User: A lone phenylalanine sits among the helical residues of this site, on a PAS fold-3 domain-containing protein from Hyphomicrobiales incertae sedis. How does this nanobody meet it?

Target: MLKDRTSLAIMPMPLPTPAIGTWECELPFEHLTWSDEVYDLFELPRGMRITRSEALGFYTDESRAALETIRAGAIEKQESFTLDLEIHTALGKTRWVRITANIEYRDGVPHRLYGTKQDITAEKTEA

Starting binder: QVQLVESGGGLVQVGGSLRLSCVVSGSISFFIRMGWYRQAPGKRREMVADITILGVPNYAGSVKGRFTISRDNAKKTSYLQMNNVKPEDTGVYYCRLKGAYNYWGQGTQVTVSS

Predicted complex (target, then binder):
Amino acid sequence: MLKDRTSLAIMPMPLPTPAIGTWECELPFEHLTWSDEVYDLFELPRGMRITRSEALGFYTDESRAALETIRAGAIEKQESFTLDLEIHTALGKTRWVRITANIEYRDGVPHRLYGTKQDITAEKTEA
Amino acid sequence: QVQLVESGGGLVQVGGSLRLSCVVSGSISFFIRMGWYRQAPGKRREMVADITILGVPNYAGSVKGRFTISRDNAKKTSYLQMNNVKPEDTGVYYCRLKGAYNYWGQGTQVTVSS
């Protein structure tokens, strides 16, 4: 619940806001484009060339299976989606990623997926 | 098509050393993670070690301090250095490349003689 209309005027806290990265995947050949924040999320050098097939290796087996199932269904049904998925980064850290995806169609043919990726590990680790 | 070929297995005496190699061939030019798994007779296949594209290793507790995993990205090769081997290290060792699919080699037998 992030809505709060009754808050008093308070100095902004210095806590960092999780960076939100953007991504695109052009179809049919699945060419990926990532913002710098997505590279940082996976702990890869920014601008490193990476295919979608290679990027799927960062997800746990369970998360990859869920992603592939939901993505395929969303393309078929022309629906956007949001998923919370677990990854192991290039440095071996466990993170949770919230992925949003929208699908762009051209003449009824899926042409491009695009959206955001955000580190939500703090939300998954309760204190 | 991706193929993984293991080599370096064989007979080794308790306390001895072996080095396993796994060469990757095929269309993949970038692989995020390579690993080694083993299977003893009558047991499930278990993780031994893996290593990320950036060279960060991870080890099963039973081999930590005795085994070292490494990779050579230019040669598309992963190595498993096995030192101070024990009888329980006996089994078939499989190379694994993780990506969109799990790619497995055919396995190489390691037998530790007591």
């Amino acid at each position: 619940m992030l809505k709060d209309r009754t808050s008093l005027a308070i100095m902004p806290m210095p806590l960092p806001t999780p960076a939100i990265g953007t991504w695109e995947c052009e179809l049919p050949f699945e060419h990926l484009t990532w913002s710098d924040e997505v590279y940082d999320l996976f702990e890869l050098p920014r601008g490193m060339r990476i295919t979608r097939s290679e990027a799927l290796g960062f997800y746990t087996d369970e998360s990859r299976a869920a992603l592939e199932t939901i993505r395929a269904g969303a393309i078929e049904k022309q629906e956007s989606f949001t998923l919370d998925l677990e990854i192991h980064t290039a440095l071996g850290k466990t993170r949770w990623v919230r992925i949003t995806a929208n699908i762009e169609y051209r003449d009824g043919v899926p042409h491009r997926l695009y959206g955001t990726k955000q580190d939500i590990t703090a939300e998954k680790t309760e204190a | 098509q991706v193929q993984l070929v293991e080599s370096g297995g064989g007979l080794v005496q308790v306390g001895g050393s072996l080095r396993l190699s796994c060469v990757v061939s095929g269309s993949i030019s970038f692989f995020i993670r390579m690993g080694w798994y083993r299977q003893a007779p009558g047991k499930r296949r278990e993780m031994v070690a893996d290593i990320t594209i950036l060279g960060v290793p991870n080890y099963a507790g039973s081999v930590k301090g005795r085994f070292t995993i490494s990779r050579d990205n230019a040669k598309k090769t992963s190595y498993l250095q096995m030192n101070n081997v024990k009888p329980e290290d006996t089994g078939v060792y499989y190379c694994r490349l993780k990506g969109a699919y799990n790619y497995w080699g055919q396995g190489t037998q390691v037998t530790v003689s007591s």

Model: That is target Phe58, numbering sequentially along each chain rather than by an antibody scheme. The binder's CDR1 loop lies against it and target Glu54, CDR2 covers target Ala90 and Leu91, and CDR3 follows the target from Ser53 to Arg64. Every structure and every effect on binding here comes from computation, not from experiment.

User: Take a variant with proline in place of Ser29, tyrosine in place of Phe30 and phenylalanine in place of Val56. What happens?

Model: Ser29 grazes target Glu54, Phe30 rests against it, and Val56 contacts target Leu91. Together the changes are expected to reduce affinity greatly, so the starting design remains the incumbent, the best so far. No reliable complex emerges, and no single change can be blamed.

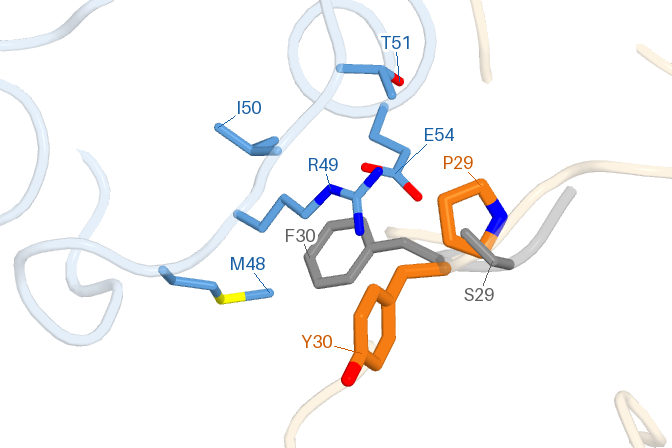
Tyrosine in place of Phe30 and proline in place of Ser29 near target Met48 and Glu54, with old side chains gray, new ones orange and target residues blue. In every panel, a dashed line is a polar contact in that particular model; a bond that most other predictions lack is treated as absent in the text.

User: What about aspartate in place of Arg96?

Model: This CDR3 arginine forms a salt bridge with target Asp61. The variant comes out far behind in the prediction. Its placement is uncertain, but turning an attractive pair into two negative charges is a likely cause.

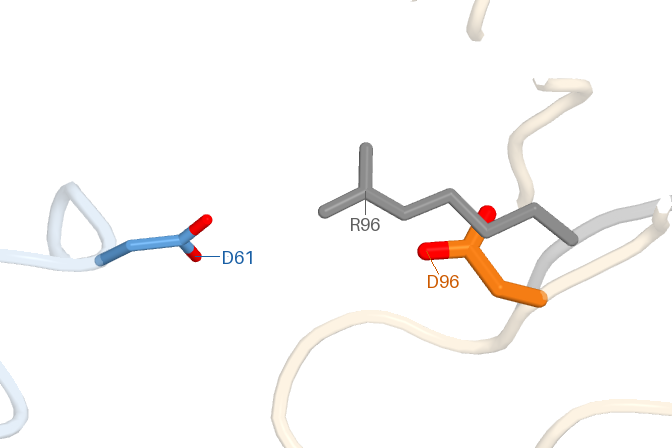
Aspartate in place of Arg96, with target Asp61.

User: And asparagine in place of Leu54?

Model: Leu54, in CDR2, nestles against target Ala90 and Leu91. The change is predicted to be very damaging and leaves no trustworthy binding arrangement. A polar amide probably suits this nonpolar patch poorly.

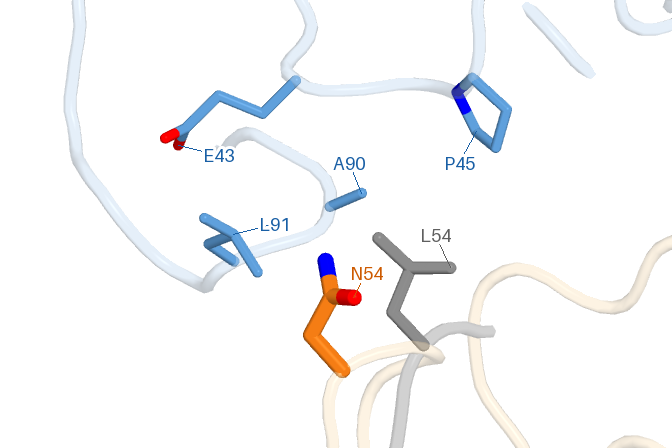
Asparagine in place of Leu54, near target Ala90 and Leu91.

User: How does leucine in place of Ala100 fare?

Model: Ala100, in CDR3, touches target Ser53 and Leu56, and its backbone hydrogen-bonds to target Arg64. Leucine is expected to reduce affinity. Its contacts are unresolved, though it may be too large for the space alanine fills.

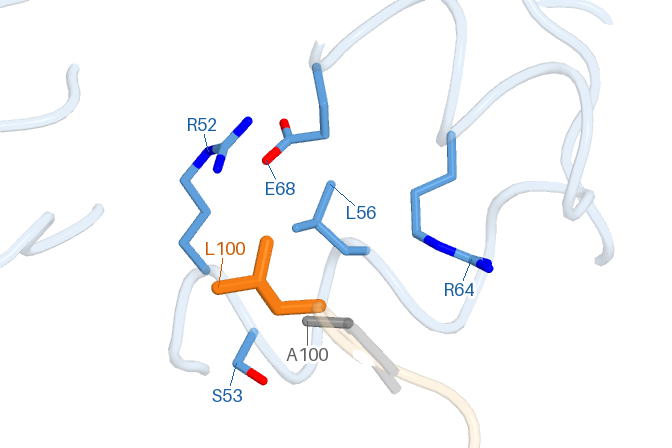
Leucine in place of Ala100, near target Ser53, Leu56 and Arg64.

User: What does tryptophan in place of Ile32 do?

Model: Ile32, in CDR1, leans on target Phe58. This variant comes out behind in the prediction, without a dependable fit. The broad indole ring may crowd the target helix.

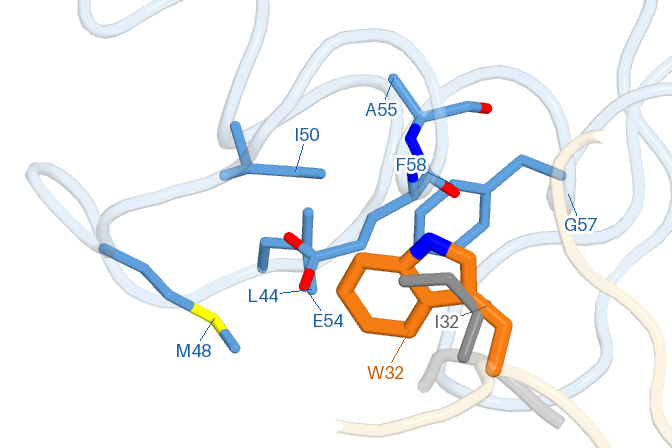
Tryptophan in place of Ile32, near target Gly57 and Phe58.

User: Suppose there is isoleucine in place of Leu54?

Model: This again alters the contact with target Ala90 and Leu91. It is predicted to be damaging, though less so than asparagine. The model cannot place the binder with assurance, but since isoleucine is just as nonpolar as leucine, shape probably matters too.

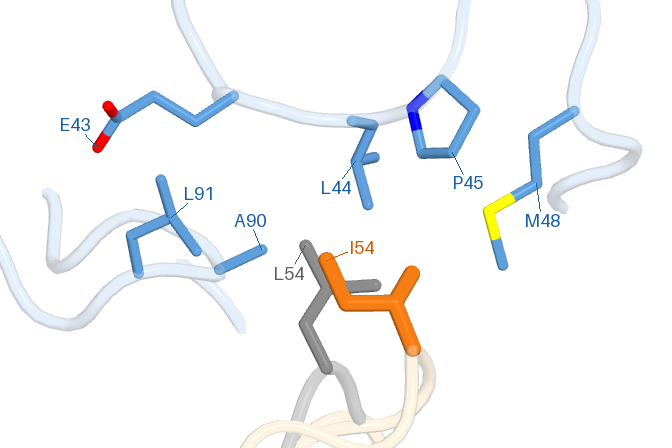
Isoleucine in place of Leu54, near target Ala90 and Leu91.

User: What about valine in place of Gly99?

Model: Gly99, in CDR3, only brushes target Leu56 and Gly57. The prediction puts valine behind and settles on no clear complex. There may be little room for a side chain, or the loop may need glycine's backbone freedom.

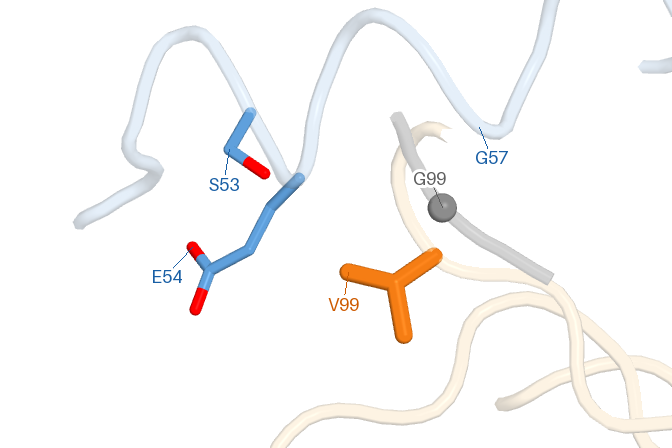
Valine in place of Gly99, near target Ser53, Glu54 and Gly57.

User: And threonine in place of Lys98?

Model: Lys98, in CDR3, forms a salt bridge with target Asp61 and hydrogen-bonds to the backbone of target Tyr59, although it lies near the like charge of target Arg64. The change is expected to reduce affinity sharply. No credible arrangement results. Short, neutral threonine presumably gives up attractions worth more than the repulsion it relieves.

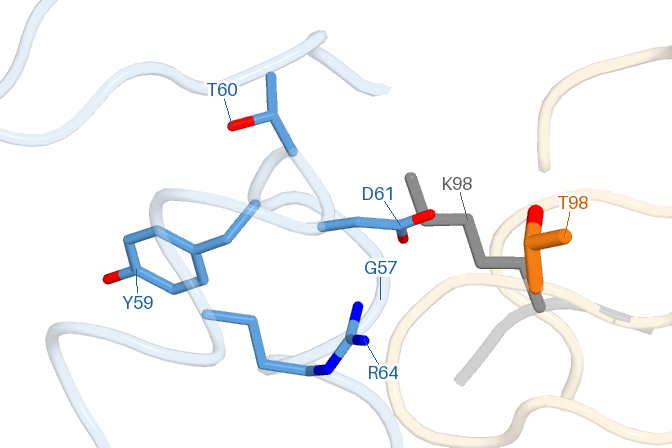
Threonine in place of Lys98, overlaid on the earlier design's pose, near target Tyr59, Asp61 and Arg64.

User: How about serine in place of Val56?

Model: Val56, in CDR2, sits against target Leu91. Serine is predicted to be damaging, so the starting design is still the incumbent. The variant's position is unclear, but a small hydroxyl group likely covers leucine less well than valine's methyl groups do.

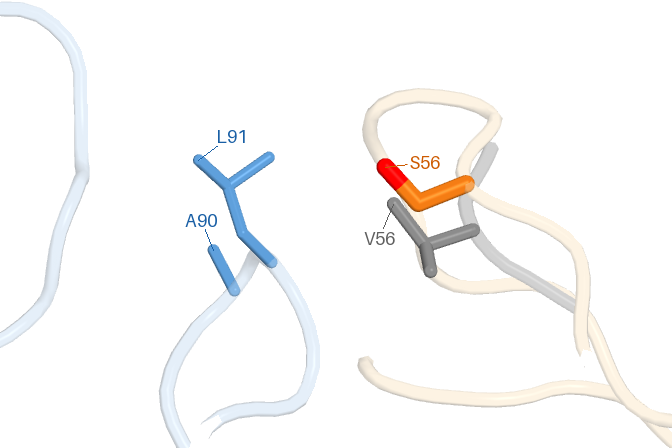
Serine in place of Val56, near target Ala90 and Leu91.

User: What happens with threonine in place of Asn102?

Model: Asn102, in CDR3, makes only glancing contact with target Asp61. The variant comes out far ahead in the prediction and becomes the incumbent. Thr102 hydrogen-bonds to that aspartate, and binder Lys98 gains a hydrogen bond to the backbone of target Gly57. The hydroxyl may help seat the loop against this polar stretch.

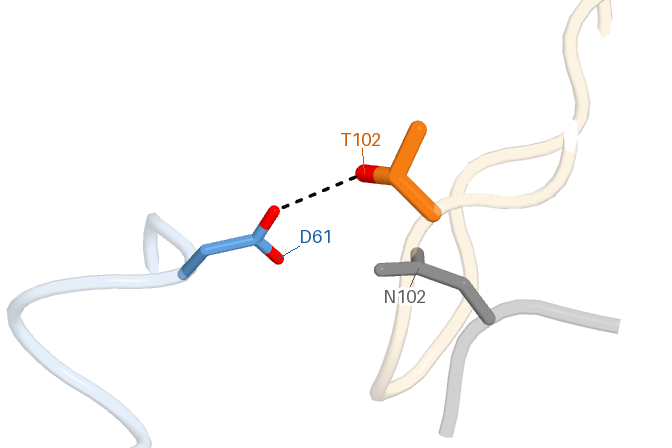
Threonine in place of Asn102, with target Asp61.

User: Keeping Thr102, what about proline in place of Ile32?

Model: In this incumbent, Ile32 has no consistent contact with the target. Proline is expected to enhance affinity and is carried forward. It fits against target Gly57 and Phe58. Its compact ring may suit the shallow surface beside glycine, where tryptophan seems too bulky, and may also stiffen CDR1.

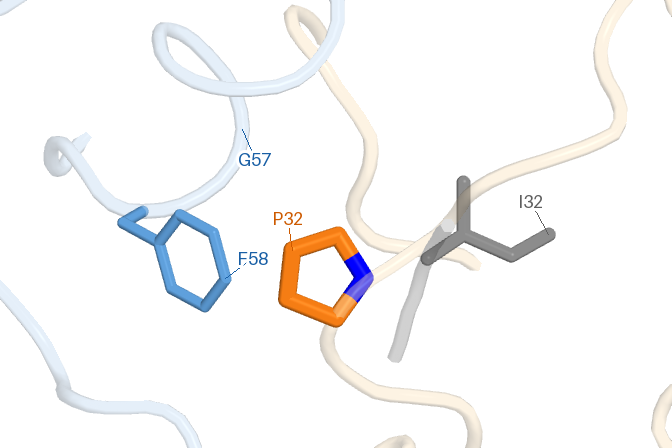
Proline in place of Ile32, near target Gly57 and Phe58.

User: On that background, how does leucine in place of Gly99 fare?

Model: Gly99 still skims target Leu56 and Gly57. Leucine is predicted to be very damaging and is not kept. It contacts target Glu54, as binder Pro32 now does, while binder Phe30 reaches target Ile50 and binder Arg96 regains its salt bridge to target Asp61. However, binder Lys98 loses its hold on target Gly57 and Thr60, and binder Tyr101 leaves target Arg64. Added bulk probably shifts CDR3, at a cost the new contacts do not repay.

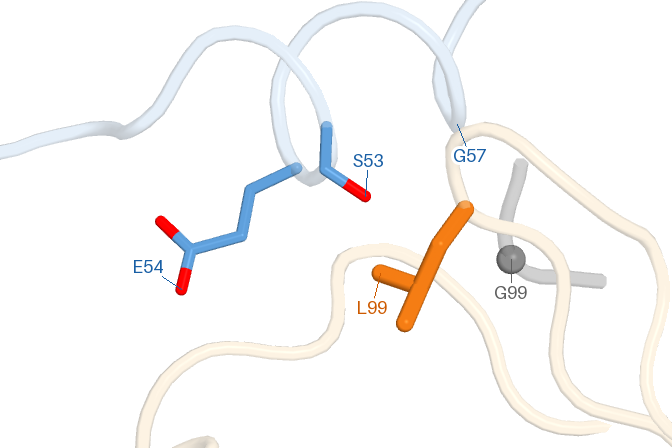
Leucine in place of Gly99, near target Ser53, Glu54 and Gly57.

User: What about combining valine in place of Phe30, serine in place of Thr52 and leucine in place of Gly99?

Model: Phe30 lies against target Met48, Glu54 and Phe58. Thr52, in CDR2, touches target Ala90 and hydrogen-bonds to its backbone, while Gly99 grazes target Leu56 and Gly57. The variant falls far behind in the prediction, with no well-defined complex. Leucine is a suspect, given its result alone, but the other changes cannot be judged separately.

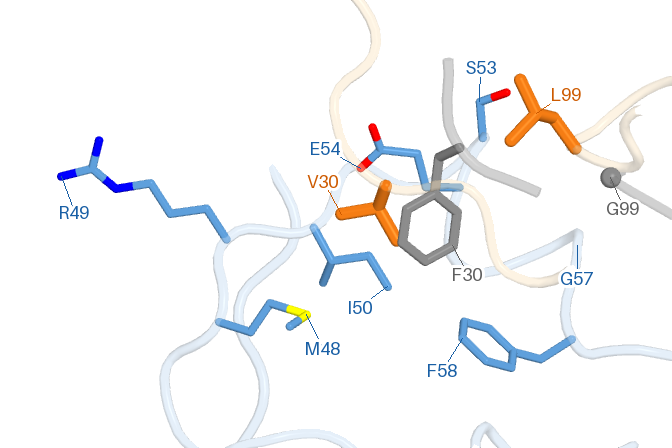
Valine in place of Phe30 and leucine in place of Gly99, near target Met48, Glu54, Gly57 and Phe58.

User: And valine in place of Ile28, valine in place of Phe30 and leucine in place of Ile53?

Model: Ile28, in CDR1, has no stable partner, Phe30 has the contacts just described, and Ile53, in CDR2, scarcely reaches target Ala90. This combination is predicted to be advantageous and becomes the incumbent.

Val28 touches target Glu54, which also accepts hydrogen bonds from the backbones of binder Ser29 and Val30. Val30 keeps phenylalanine's partners. Leu53 rests on target Ala90, whose backbone now hydrogen-bonds with that of binder Leu54. In exchange, binder Thr52 loses its packing against that alanine, and binder Lys98 loses its hydrogen bonds to target Gly57 and Tyr59 and again approaches target Arg64. A smaller residue at binder position 30 may let the backbone draw closer, but credit belongs to the changes as a set.

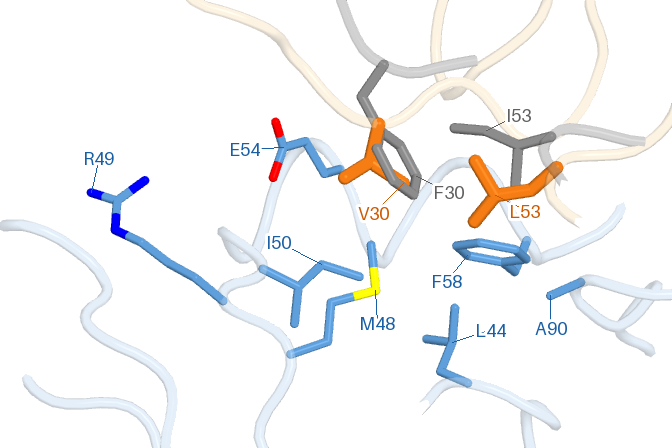
Valine in place of Phe30 and leucine in place of Ile53, near target Met48, Glu54, Phe58 and Ala90.

User: In this setting, what does valine in place of Gly99 do?

Model: Gly99 now lightly touches target Gly57 and Arg64. Valine is expected to reduce affinity greatly and is dropped. It merely brushes target Ser53, Glu54, Gly57 and Arg64, while binder Val30 loses target Met48 and binder Ala100 loses target Leu56. Again, a side chain here seems to unsettle the surrounding fit.

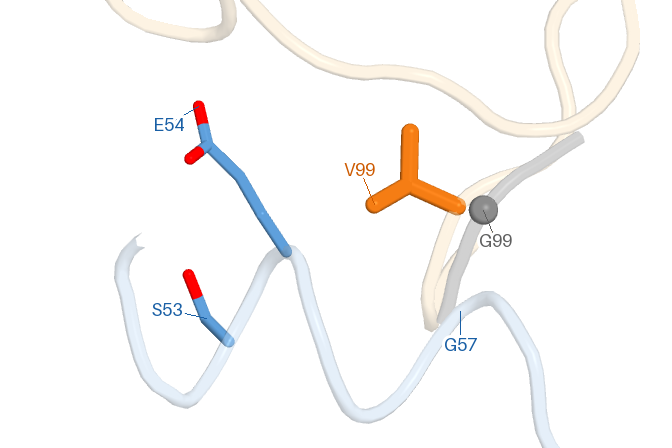
Valine in place of Gly99, beside target Ser53, Glu54 and Gly57.

User: Which design is best overall?

Model: The incumbent carrying Val28, Val30, Pro32, Leu53 and Thr102, which comes out far ahead of the start in the prediction and has a confidently modelled interface.

Final binder: QVQLVESGGGLVQVGGSLRLSCVVSGSVSVFPRMGWYRQAPGKRREMVADITLLGVPNYAGSVKGRFTISRDNAKKTSYLQMNNVKPEDTGVYYCRLKGAYTYWGQGTQVTVSS

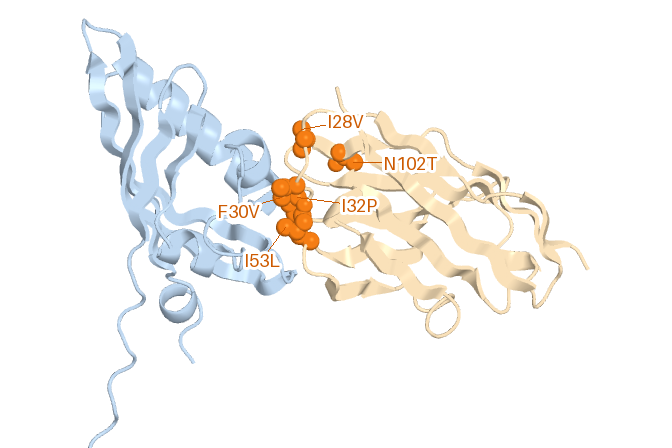
The whole final complex, with the target pale blue, the binder pale orange and side chains that differ from the start as orange spheres.

User: So what does this target want from a binder?

Model: In CDR1, the predictions favor compact nonpolar residues: proline at position 32 against target Gly57 and Phe58, and valines at 28 and 30, with backbone hydrogen bonds to target Glu54. The valines are supported only jointly with binder Leu53. In CDR2, they favor nonpolar cover for target Ala90 and Leu91 from Leu54 and Val56, beside the hydrogen-bonding Thr52.

In CDR3, they favor positive Lys98 facing target Asp61, glycine at 99, and small Ala100 against target Leu56 and Arg64. Binder Arg96 and Thr102 are favored too, although neither shows a steady contact in the final model, so contacts do not fully explain their value.

The changes to avoid in the binder are negative charge at 96, a short neutral residue at 98, polar side chains at 54 or 56, altered branching at 54, and added bulk at 32, 100 and especially 99.